The target is translation initiation factor IF-1 from Verrucomicrobiota: MRGVTENFALDARLTAVLNNTAFRAELANGHAFTAFAGRDDEPRAAGLVPGARVRVEMSPYDMSRGRILFEEKAKT

The starting binder is a nanobody, numbered sequentially along its chain: DVQLVESGGGLVQPGGSLRLSCAYSGSISSIVIVDWYRQAPGKERELVAGILLRSRDPADSTNYADSVKGRFTISRDSAKNTVYLQMNSLKPEDTAVYYCNALAVRRGEGEFYWGQGTQVTVSS

Structure prediction before any mutation:
């Protein structure tokens, strides 16, 4: 099989808050989708507001939603 | 690298039809979705139609703006590396520059590519 089969990452901008872990968002081309945070990330998601820029993970099979990525890896 | 070339725009009377083409080349296996957008003077760019190239279900592979449903059809010919937008029952409100856009994935990162745009003018 050739072509994209794995999830991938890209930048998005939040446009509205839906609840503590869910938001409306847009990609750079204007594609609108629902961004969501995992339960363990709720404290960091609670501080997000419209206009915030986030990284999201999306599936090549479903571009209607994406998972917000919160990176905390230290580099040495 | 992905390149997109639109063609098929022009001047047409209300009620007429046009077919736009978006020929894509380069790293074509990396493309996830191809969309048509349009932008009228003084307005924001808006999605017209999109086709998800990796969908398992043809019924779930396409989407349309409410304003064009039933009049426009997006389709693909993978042998020709081309996405089409068939525009029927055209109205003056459809006048805009139409852009092809691709989301491609490279090294796990999504990147957007745009065509140059093709003008569609609907006027009596």

All structures and outcomes here are computed predictions, and none has been tested experimentally.

## Mutant 1

Should F112→T be avoided? Yes, predicted binding falls far below that of the reference, meaning the best design so far, here the starting one. In the binder's CDR3, F112 rests against target L10, L27, A28 and N29. Threonine makes no lasting contact and the binder shifts, suggesting that this largely nonpolar patch needs a bigger hydrophobic group.

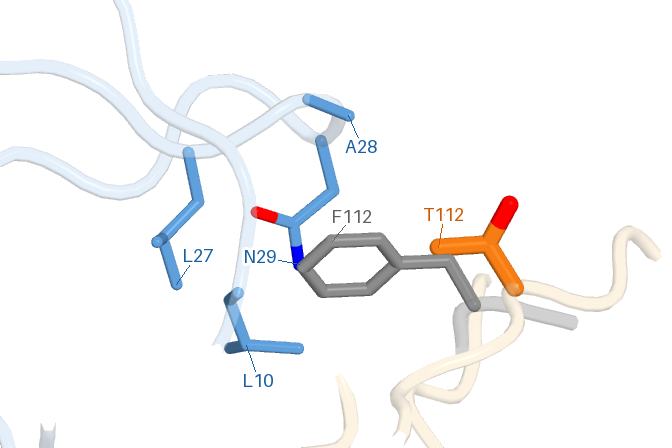
F112→T beside target L10, L27, A28 and N29, with the old side chain gray, the new one orange and target residues blue. Here and below, any dashes link polar atoms that lie close in one sampled model; the description keeps to bonds found in a majority of the models.

## Mutant 2

Is the E109→R + F112→D version a better binder than the reference? No, it is predicted to be far poorer, and no reliable binding arrangement emerges. One CDR3 replacement reverses the charge that pairs with target R55, and the other brings an acid to the nonpolar patch. Either could be responsible.

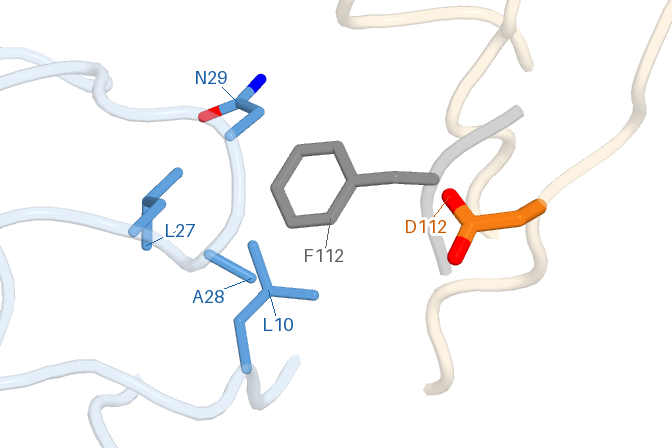
F112→D with target L10, L27, A28 and N29.

## Mutant 3

Does S29→P + F112→L lose or gain affinity? Neither, according to the prediction. In CDR1, serine only grazes the target, whereas proline meets target M1 and forms a backbone hydrogen bond with V4. Leucine keeps target A28 and N29 but gives up L10 and L27. A gain may offset a loss, or leucine may simply suffice.

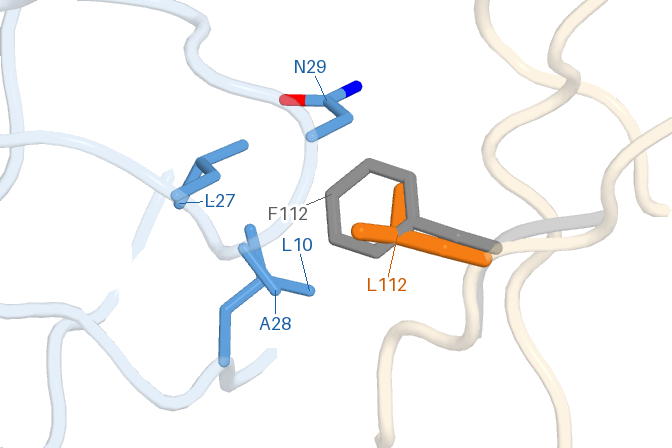
F112→L with target L10, L27, A28 and N29.

## Mutant 4

Is R56→Q + G110→E predicted to improve on the reference? No, it is a step backward. Position 56 in CDR2 loses only a faint contact with target Y61. In CDR3, glutamate approaches the like-charged target D11, and the backbone hydrogen bonds from binder positions 108 and 110 to target A9 disappear. That makes G110→E the likelier cause, though it is not isolated.

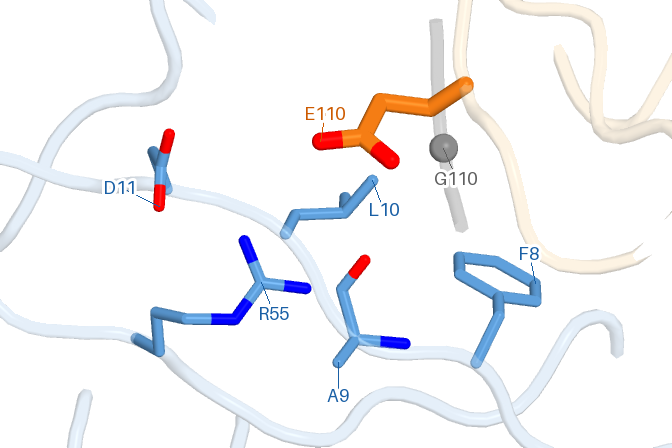
G110→E with target F8, A9, L10, D11 and R55.

## Mutant 5

Should D57→G be avoided? Not necessarily; its predicted effect is neutral. Neither residue at this CDR2 position keeps in touch with the target, so there is apparently little to lose.

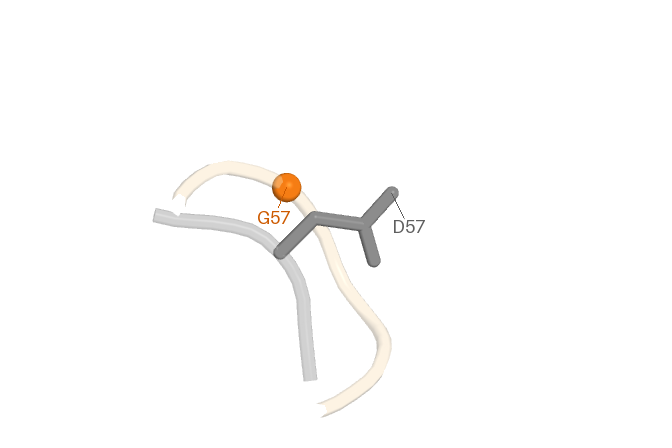
D57→G, with no target residue near enough to draw.

## Mutant 6

Is I33→M + V105→P a better binder than the reference? Yes, it is predicted to be better, and it becomes the reference. In CDR1, flexible methionine reaches target H31, where isoleucine had no stable partner. Proline preserves valine's contacts with target V4 and F8 and may stiffen CDR3. A few contacts elsewhere lapse, and the credit cannot be divided between the replacements.

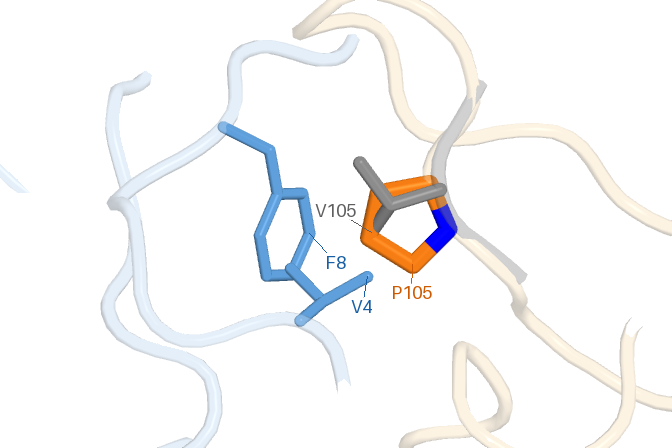
V105→P with target V4 and F8.

## Mutant 7

Does V32→L + E109→R lose or gain affinity? It loses predicted affinity. Leucine in CDR1 touches the same target residues as valine: F8, P60 and M63. Arginine forfeits the salt bridge to target R55, a plausible cause, although the bulkier leucine may contribute.

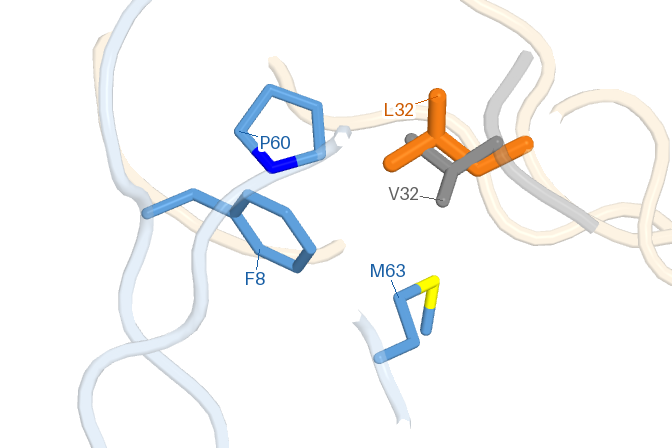
V32→L with target F8, P60 and M63.

## Mutant 8

Is N101→Y + G110→K predicted to be an improvement? No, it is a large step backward. In CDR3, tyrosine leans on target N29 more than asparagine does, but lysine loses glycine's backbone bond to target A9. Glutamate at 110 also lost that bond, hinting that the loop needs glycine's small size or flexibility, though neither replacement is tried alone.

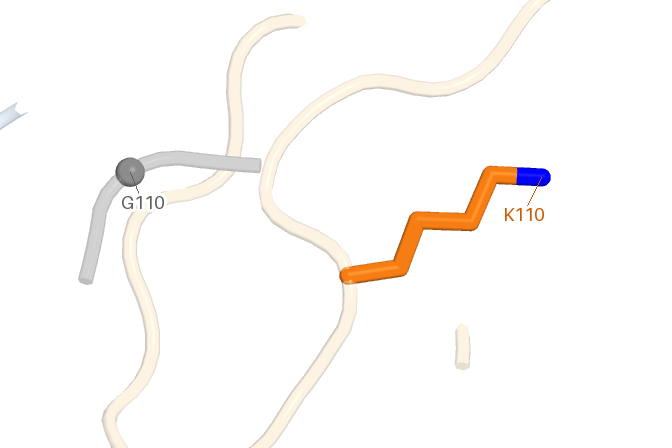
G110→K, with the old binder overlaid on the new pose and no target residue near enough to draw.

## Mutant 9

Should S29→Y be avoided? Not necessarily; predicted binding is about the same. Tyrosine trades serine's hydrogen bond to the backbone of target R2 for packing against M1, while the backbone bond to target V4 stays. The exchange seems even, and the reference keeps serine.

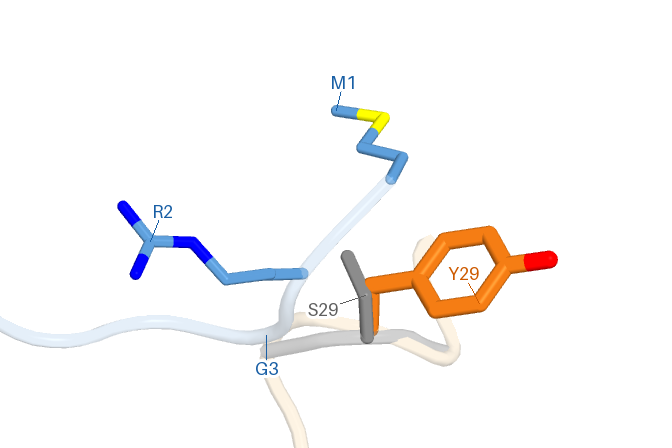
S29→Y with target M1, R2 and G3.

## Mutant 10

Is the L103→F version a better binder than the reference? No, it is predicted to be far poorer. This CDR3 residue keeps target F8 and L10 and adds M63, but hydrogen bonds to target A9, N29 and Y61 vanish elsewhere. The ring is probably too bulky for the site and displaces its neighbors.

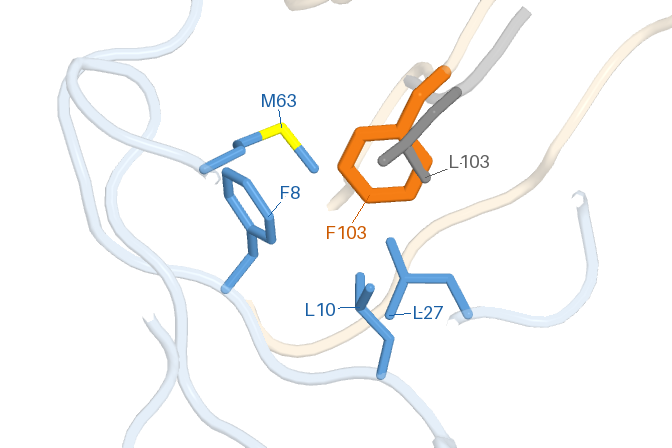
L103→F with target F8, L10, L27 and M63.

## Mutant 11

Does R54→F lose or gain affinity? The prediction shows neither. Arginine in CDR2 hydrogen-bonds to target Y61 and the backbone of V4. Phenylalanine cannot, but it lies against target P60 and Y61, and this nonpolar packing may compensate.

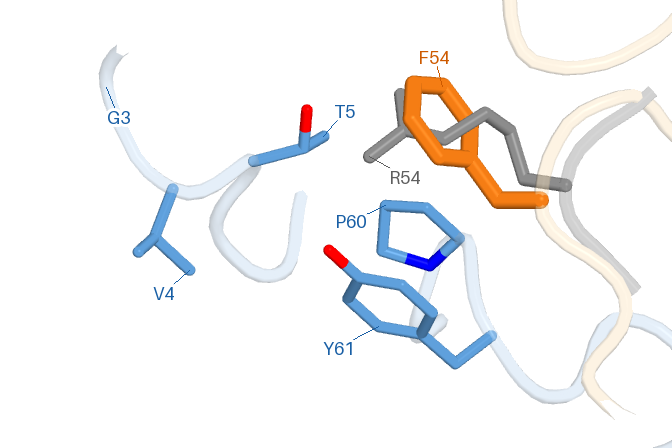
R54→F with target G3, V4, T5, P60 and Y61.

## Mutant 12

Is P105→L predicted to improve on the reference? No, it is a step backward. Leucine retains target F8 but loses V4, as do the hydrogen bonds from binder S29 and R54. Despite new contacts elsewhere, the site appears to suit compact proline or valine, both of which touch V4.

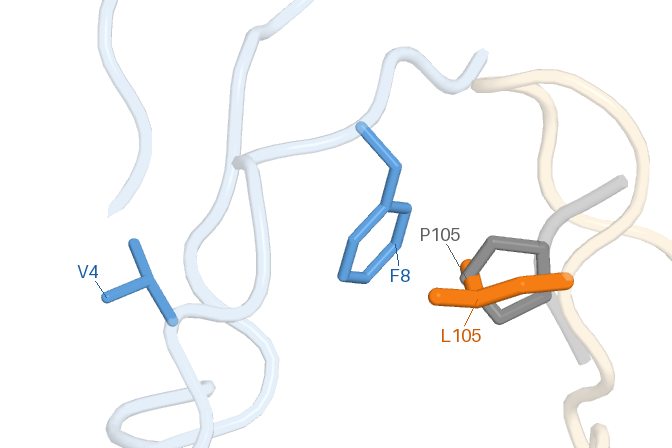
P105→L with target V4 and F8.

## Mutant 13

Should M33→F + R56→E be avoided? Yes, predicted binding drops. Phenylalanine adds target L27 and M63 to the H31 contact, while glutamate loses the packing and backbone bond that R56 makes with target Y61 in this reference. The loss may outweigh the gain, or the ring may fit poorly.

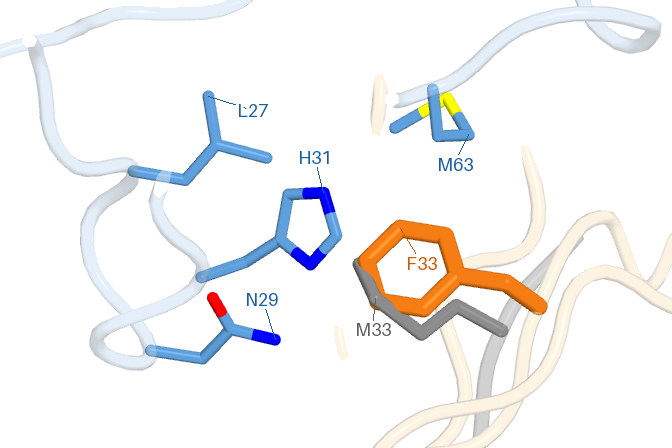
M33→F with target L27, N29, H31 and M63.

## Mutant 14

Is the F112→M version a better binder than the reference? No, it is predicted to be poorer. Methionine holds target L27, A28 and N29 but misses L10, perhaps covering the patch less well than a ring. Leucine also missed L10 without a net penalty, but it came with a second replacement.

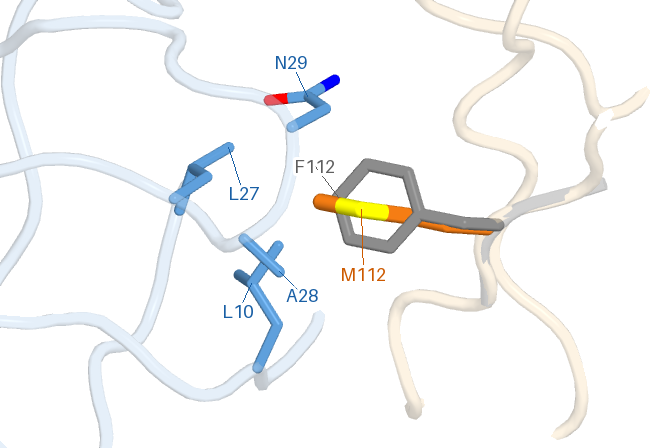
F112→M with target L10, L27, A28 and N29.

## Mutant 15

Does S29→Y + L52→N lose or gain affinity? It gains predicted affinity and becomes the reference. Tyrosine again meets target M1. In CDR2, asparagine exchanges leucine's contact with target M63 for a hydrogen bond to the backbone of P60, and binder L103 picks up M63. Since S29→Y alone was neutral, L52→N probably drives the gain, by itself or together with tyrosine.

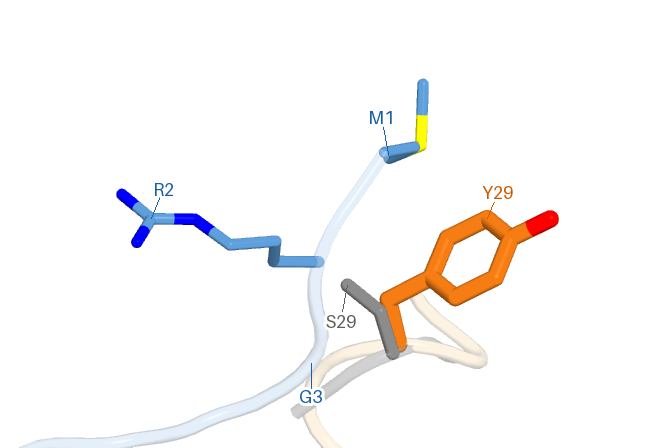
S29→Y with target M1, R2 and G3.

## Mutant 16

Is D35→E predicted to be an improvement? Yes, and it becomes the reference. Aspartate in CDR1 only brushes target N29 and H31, whereas glutamate hydrogen-bonds to both and packs against H31. With the charge unchanged, the extra carbon of reach is the likely explanation, even though binder Y29 loses its backbone bond to target V4.

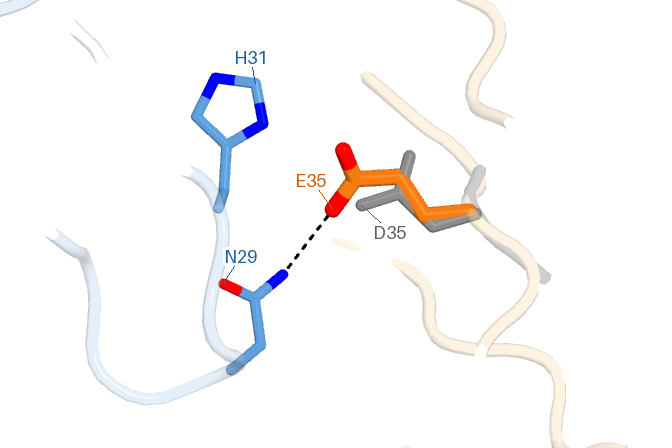
D35→E with target N29 and H31.

## What the target wants

The best design carries S29→Y + I33→M + D35→E + L52→N + V105→P and is predicted to bind far better than the start: DVQLVESGGGLVQPGGSLRLSCAYSGSIYSIVMVEWYRQAPGKERELVAGINLRSRDPADSTNYADSVKGRFTISRDSAKNTVYLQMNSLKPEDTAVYYCNALAPRRGEGEFYWGQGTQVTVSS

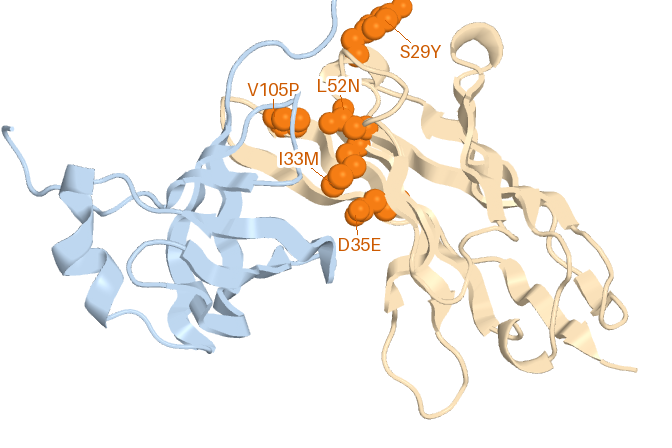
The final complex, with the target pale blue, the binder pale orange and the side chains that differ from the start as orange spheres.

The predictions favor hydrophobic side chains of well-matched size. Binder F112 covers target L10 and L27 through N29, while binder V32, L103 and P105 gather around target F8, and M33 reaches target H31 and M63.

They also favor polar groups that reach their partners: binder E35 for target N29 and H31, N52 for the backbone of target P60, and E109 for target R55. Binder Y37, N101 and W114 surround target N29, R54 and R56 meet target Y61, and G108 and G110 bond to the backbone of target A9. Binder positions 29, 54 and 57 tolerate the replacements tried.

The predictions argue against threonine or methionine at binder position 112, phenylalanine at 103 and leucine at 105. On evidence from paired replacements only, they also discourage an acid at 112, arginine at 109, a charged residue at 110 and the loss of R56.